# Shaping a minibinder for a Terriglobus Hpt domain

A methionine next to a glycine-rich turn of helix marks the binding site on our target, an Hpt domain-containing protein from Terriglobus. A 77-residue minibinder meets it with two helices. All structures and binding outcomes here are computational estimates, and none has been measured.

Target sequence: MTDALQASIAAIWQKSIPQTRERLAILQRAADDLANSRTIDPEQRAEALSIAHKLAGSLGMFGFNDATEHARAIELTLENDGLPQPERLEKHVAALTACMQPRLES

Starting binder: SDEEEDPALQAEFFSNLLKILRNARKKLKETDSEGEAEKLKKEIEETKKAIFRFVKHVIYLGGDPNEEKYVKIAKKL

Co-folded model of the target and the binder:
């Protein structure tokens, strides 16, 4: 009975994995570019912000609470006025990726 | 909007959860087993929580034309 709920959620999650991998790669690239150049292209920043927002929602639908909080922290880091803090962005992207590793390996 | 949040996938997610809920409620009406009934009540509760979580996060994402429908159905559960 609980198995049916878990199986149903897992089936939808499996369909989401390729998109989730792509989103994490985009966030990682944004974090790397910011750390290396200490600036971020406005279009890249806007894309990363949109991606972080979508991850916070979609991962929340699956109940991945820790990952959701890191995605939200990325979103907040990119929303703030001025240059995003490179160390904060790197920290939360790394934490999000680590949280997601076991779920992406299925 | 961007195709990465496909409303069709969200509709499939919701439909599957509703099917599970309906099936568990039907089985609960049919069972004579106290142990099975307790497991079904737990499944019903867990499935309702998953539906509410889904609706909360659809609202957070925004942009799904079915959002109001999901909210209305969830309120009746």
């Amino acid at each position: 009975m609980t198995d049916a709920l878990q199986a149903s959620i897992a089936a939808i999650w499996q369909k989401s994995i390729p998109q989730t991998r792509e989103r994490l790669a985009i966030l990682q690239r944004a974090a790397d570019d910011l750390a290396n150049s200490r600036t971020i292209d406005p279009e890249q920043r806007a894309e990363a912000l949109s991606i972080a927002h979508k991850l916070a929602g979609s991962l929340g639908m699956f109940g991945f609470n820790d990952a959701t909080e890191h995605a939200r922290a990325i979103e907040l880091t990119l929303e703030n006025d001025g240059l995003p803090q490179p160390e904060r962005l790197e920290k939360h992207v790394a934490a999000l990726t680590a949280c997601m590793q076991p779920r992406l390996e299925s | 909007s961007d195709e990465e949040e496909d409303p069709a996938l969200q509709a499939e997610f919701f439909s599957n959860l509703l099917k599970i809920l309906r099936n568990a409620r039907k089985k609960l009406k049919e069972t004579d087993s106290e142990g099975e009934a307790e497991k079904l009540k737990k499944e019903i509760e867990e499935t309702k929580k998953a539906i509410f979580r889904f609706v909360k996060h659809v609202i957070y994402l925004g942009g799904d034309p079915n959002e109001e429908k999901y909210v209305k159905i969830a309120k009746k559960l």

Each trial alters the current lead, meaning the best binder so far. Substitutions carry forward only when they improve on it.

## 1. Y60K

Does the binder bind better with Y60K? No, it is predicted to bind worse. On binder helix 2, Y60 lies against target H53, A56 and G57 and hydrogen-bonds to H53 and E75. Lysine gives these up and sits beside target R72, where like charges probably repel.

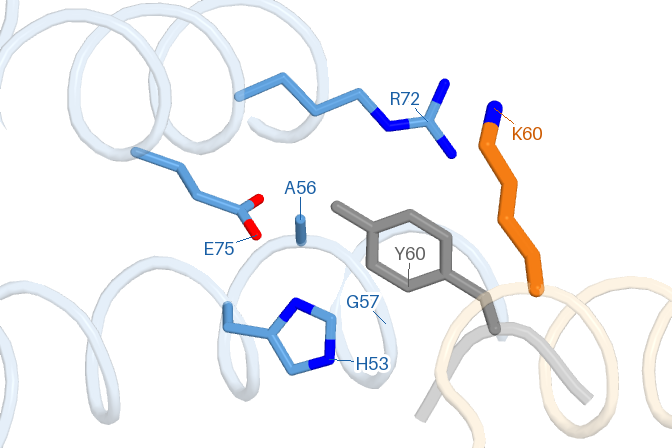
Y60K, with the old side chain gray, the new one orange, and target H53, A56, G57, R72 and E75 blue. Each close-up shows one of several predicted models, with close polar atoms joined by dashes; a bond that most other predictions lack is treated as absent in the text.

## 2. E46L

Any binding penalty from E46L? None; the prediction is a bonus. The helix 2 glutamate only grazes target T2 and L5, whereas leucine settles against target M1, plausibly a better match for that nonpolar side chain. Binder L61 also gains contact with target M61. E46L joins the current lead.

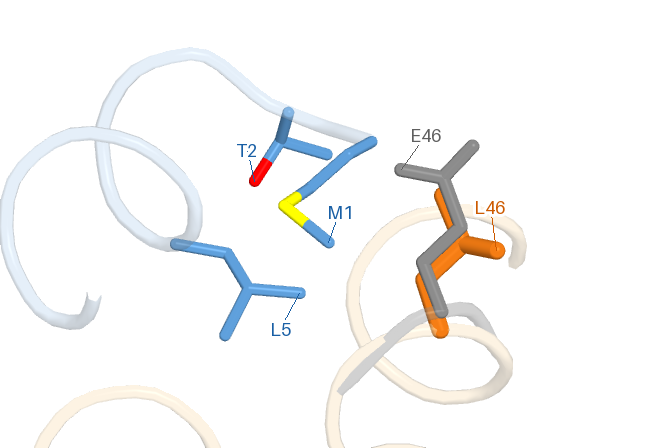
E46L with target M1, T2 and L5.

## 3. K39R

Imagine the current lead with only K39R changed. How does its affinity compare? Predicted affinity is roughly unchanged. Neither side chain keeps in touch with the target from this helix 2 position, and the charge is the same. K39 stays.

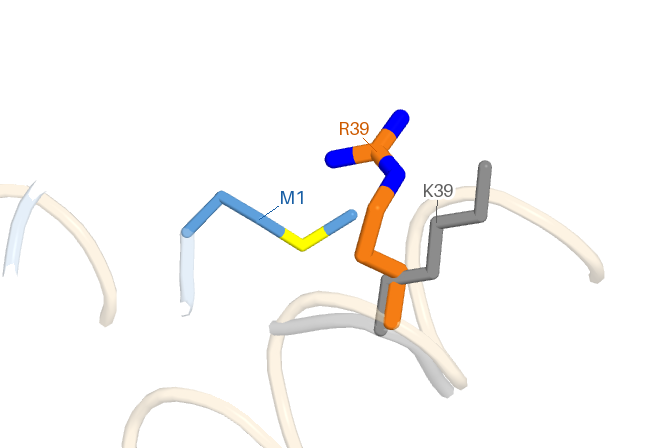
K39R with target M1.

## 4. A50M and V58I

Do A50M and V58I improve binding? No, modelled binding is worse. Both enlarge helix 2 residues that only brush the target: M50 now reaches target L5 and I9, and I58 presses on target M61. The added contacts do not explain the decline, and neither substitution can be blamed alone.

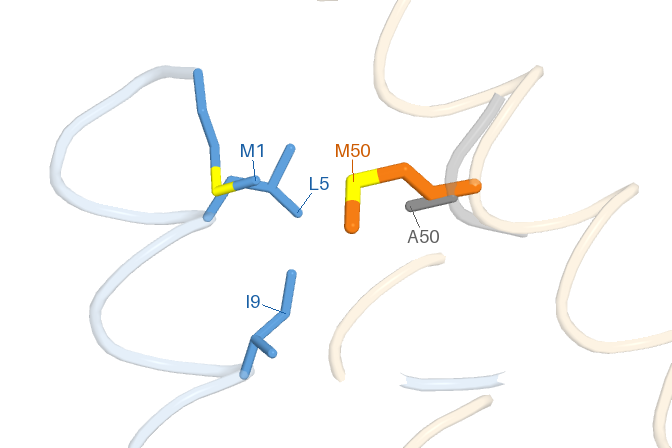
A50M with target M1, L5 and I9.

## 5. I20V

Does I20V carry a binding penalty? No, it brings a computed gain. On helix 1, isoleucine touches target L5; valine keeps that contact and adds target A4. Binder T47 also meets target L5, so the smaller side chain may let the helices settle closer. I20V is kept.

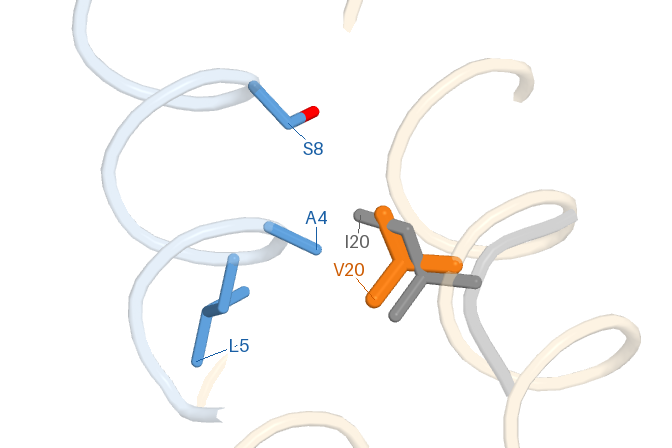
I20V with target A4, L5 and S8.

## 6. D2E and P7A

Suppose the current lead takes D2E and P7A. What happens to affinity? It is predicted to rise. At the start of helix 1, E2 retains the salt bridges to target R23 and K54, rests against K54, and escapes aspartate's closeness to negatively charged target E22. Binder D6 gains a hydrogen bond to target Q19.

Glutamate's longer reach may help. Position 7 makes no lasting contact either way, but alanine could steady the helix, so the credit cannot be divided. Both carry forward.

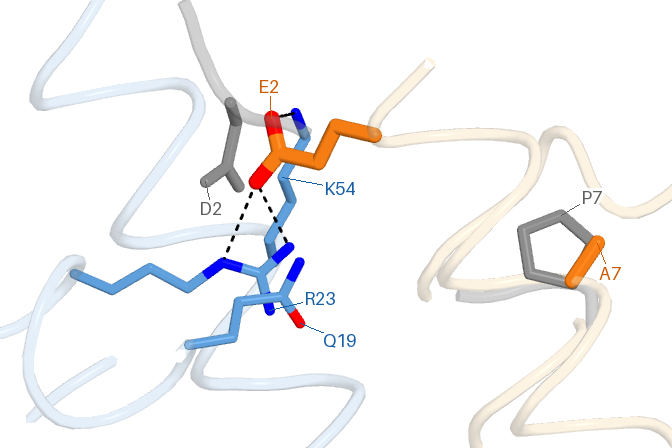
D2E and P7A, with the old binder overlaid on the new pose, and target Q19, R23 and K54.

## 7. R53Q

Does the binder bind better with R53Q? No, worse binding is expected. On helix 2, R53 hydrogen-bonds to the backbone of target M61 and lies against target G63. Glutamine preserves the bond but loses G63, suggesting that the bond alone is not enough.

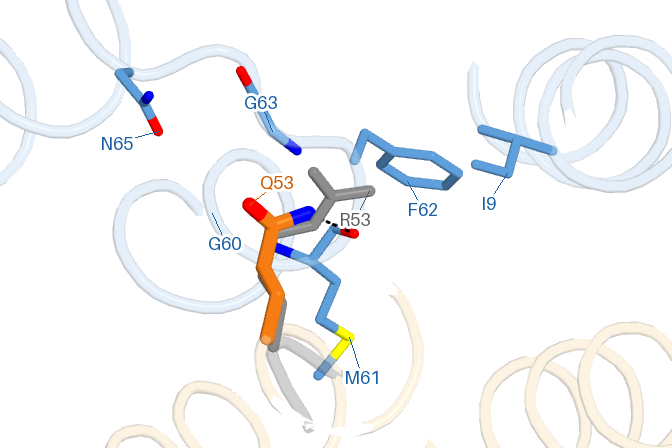
R53Q with target G60, M61, F62 and G63.

## 8. R53Y

Any penalty from R53Y? Yes, a large predicted one. Tyrosine touches target G60 and G63 and hydrogen-bonds to target N65, but forfeits the bond to the M61 backbone. Taken with glutamine's result, this suggests that arginine's particular combination of bonding and reach matters.

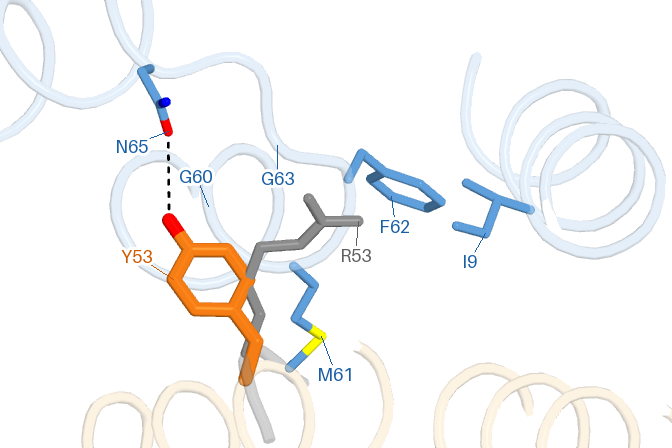
R53Y with target G60, M61, G63 and N65.

## 9. Y60S

Picture the current lead with Y60S alone. How does affinity compare? It is computed to be far lower. Serine merely skims target H53, giving up A56, G57 and E75, and binder R53 loses its hold on target M61 and G63. A broad ring probably covers this patch of small residues as serine cannot.

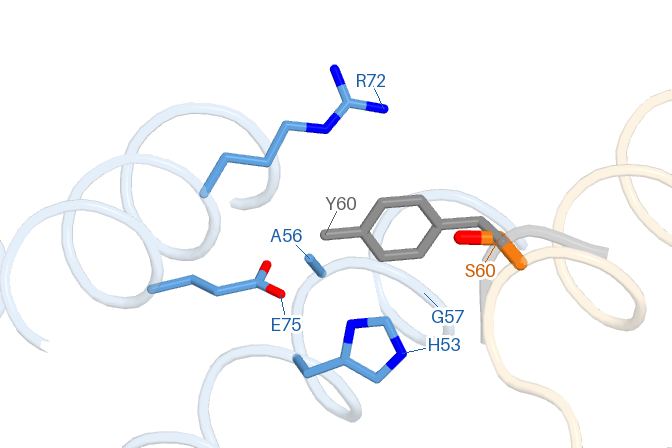
Y60S with target H53, A56, G57 and E75.

## 10. L46Y and Y60E

Is binding better with L46Y and Y60E? No, it is predicted to be far worse. Y46 touches target M1 as leucine does, but E60 trades tyrosine's contacts for glancing ones with target H53 and R72. Binder L9, Q10 and F13 also shed contacts. Earlier trials make Y60E the likelier cause, though this pair does not isolate it.

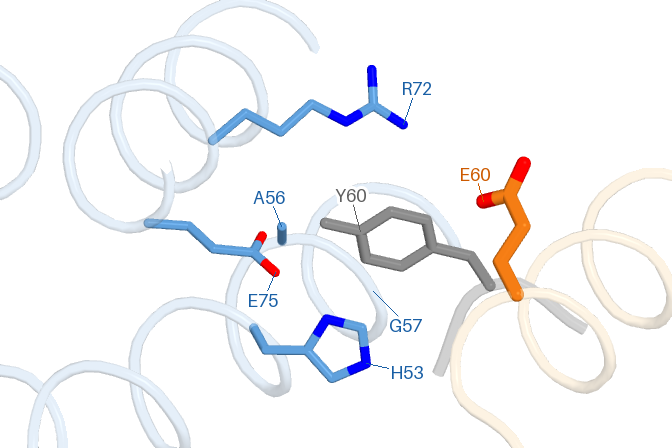
Y60E with target H53, R72 and E75.

## 11. D6L

Does D6L cost any binding? Yes, the modelled penalty is large. On helix 1, D6 hydrogen-bonds to target Q19 and forms a salt bridge with target R23. Leucine can do neither and finds no stable partner, while binder L9, E12 and T47 lose contacts too. This spot appears to need polar chemistry.

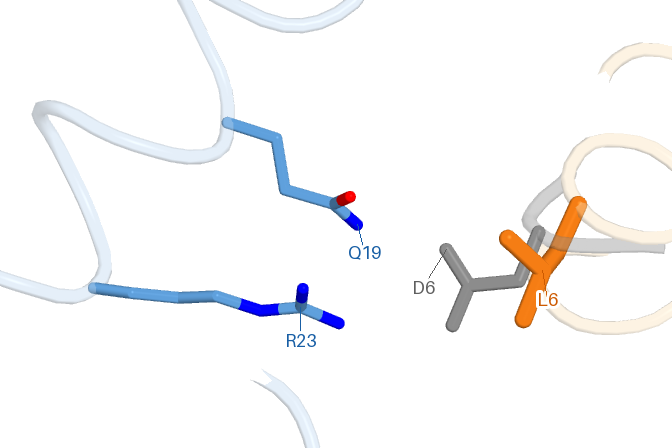
D6L with target Q19 and R23.

## 12. E43V and F54Y

Imagine adding just E43V and F54Y, both on helix 2. Where does affinity land? Far below the current lead's, by prediction. V43 keeps target T2 and adds M1, and Y54 still touches target M61. Elsewhere, binder L9, Q10 and V20 lose target I12, M61 and A4, respectively. The added hydroxyl may fit poorly beside methionine, but either substitution could be responsible.

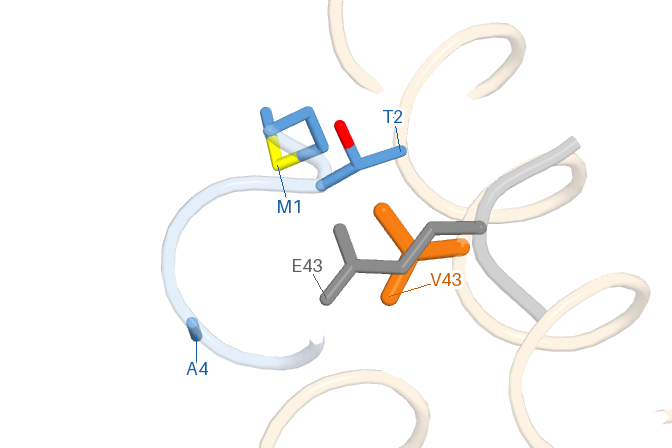
E43V with target M1, T2 and A4.

## 13. E3S and E5A

Does the binder bind better with E3S and E5A? No, predicted binding is about the same. In the current lead these helix 1 glutamates only graze target K54 and Q19, respectively, so little seems lost when their replacements fall out of contact. Neither substitution is kept.

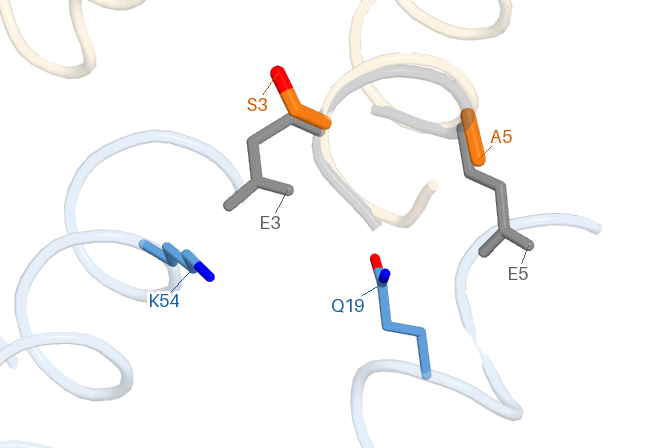
E3S and E5A with target Q19 and K54.

## 14. R53H

Any binding penalty from R53H? Yes, a heavy one is computed. Histidine touches target M61, but its hydrogen bond goes to the backbone of target G60, and contact with G63 disappears. Binder H57 also loses target G57. The shorter, mostly neutral side chain seems unable to stand in for arginine.

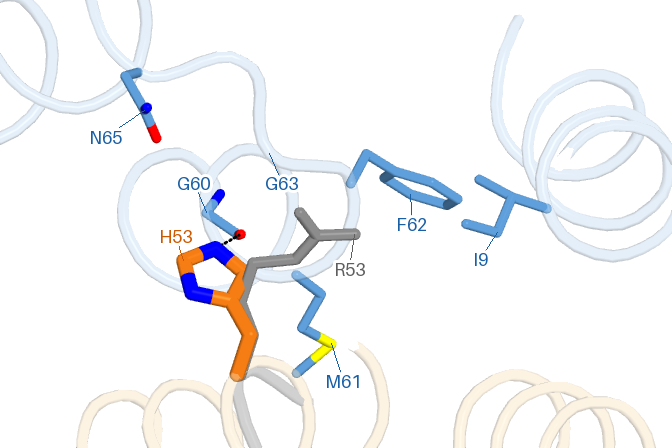
R53H with target G60, M61 and G63.

## 15. E2W and E3Y

Suppose only E2W and E3Y change. How does affinity compare? It is expected to be lower. W2 lies against target Q19 and I51, with a backbone hydrogen bond to Q19, and Y3 meets target K54. These gains may not repay the lost salt bridges to target R23 and K54, although the substitutions are not tested separately.

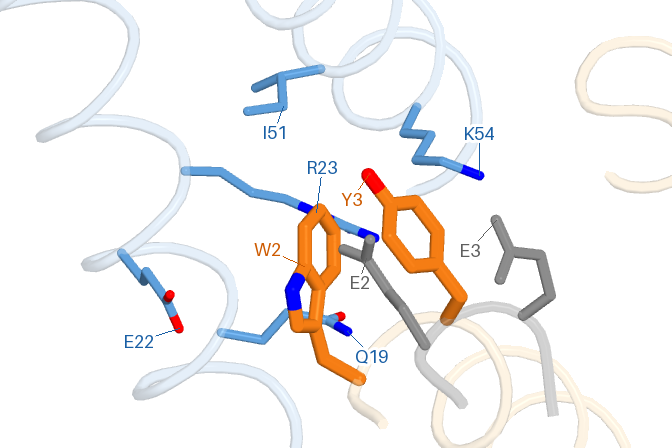
E2W and E3Y with target Q19, R23, I51 and K54.

## 16. H57I

Does H57I improve binding? No, modelled binding is far worse. From helix 2, isoleucine touches target G57, G60 and M61 as histidine does, but its side chain cannot hydrogen-bond to the G60 backbone. Binder L9, Q10 and T47 also lose contacts, so that bond may help position the whole binder.

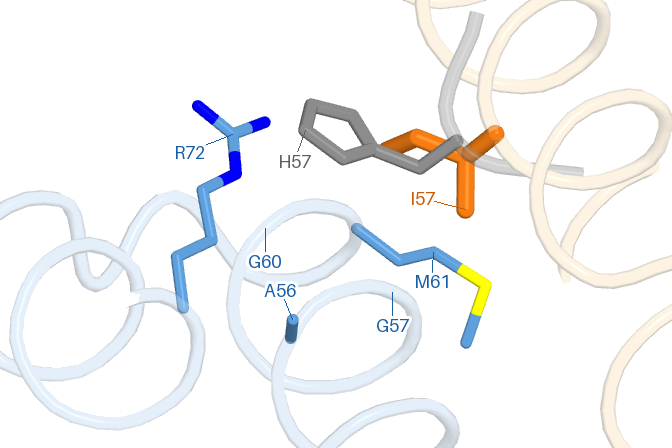
H57I with target G57, G60 and M61.

## The resulting design

The best design is the one from trial 6, carrying D2E, P7A, I20V and E46L. It is predicted to bind far better than the starting binder, and its interface is modelled with confidence.

Final binder: SEEEEDAALQAEFFSNLLKVLRNARKKLKETDSEGEAEKLKKEIELTKKAIFRFVKHVIYLGGDPNEEKYVKIAKKL

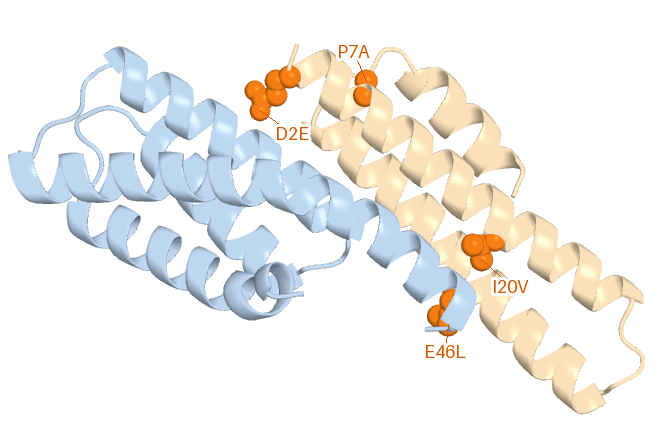
The final complex, with the target pale blue, the binder pale orange, and side chains that differ from the start as orange spheres.

## What this target wants

Around target M61, the predictions favor side chains that combine close packing with hydrogen bonds: binder R53 and H57 against the target backbone, and binder Y60 across target H53, A56 and G57, reaching E75. Binder F13 and F54 supply aromatic contact with target M61, though neither is varied alone.

Near target R23 and K54, they favor acidic residues, binder E2 and D6. Near target M1, A4 and L5, they favor modest nonpolar ones, binder V20 and L46.

The predictions argue against trading salt bridges or hydrogen bonds for hydrophobic bulk, and against assuming that extra contact means tighter binding. The substitutions tried at binder positions 3, 5 and 39 that leave them clear of the target make little predicted difference.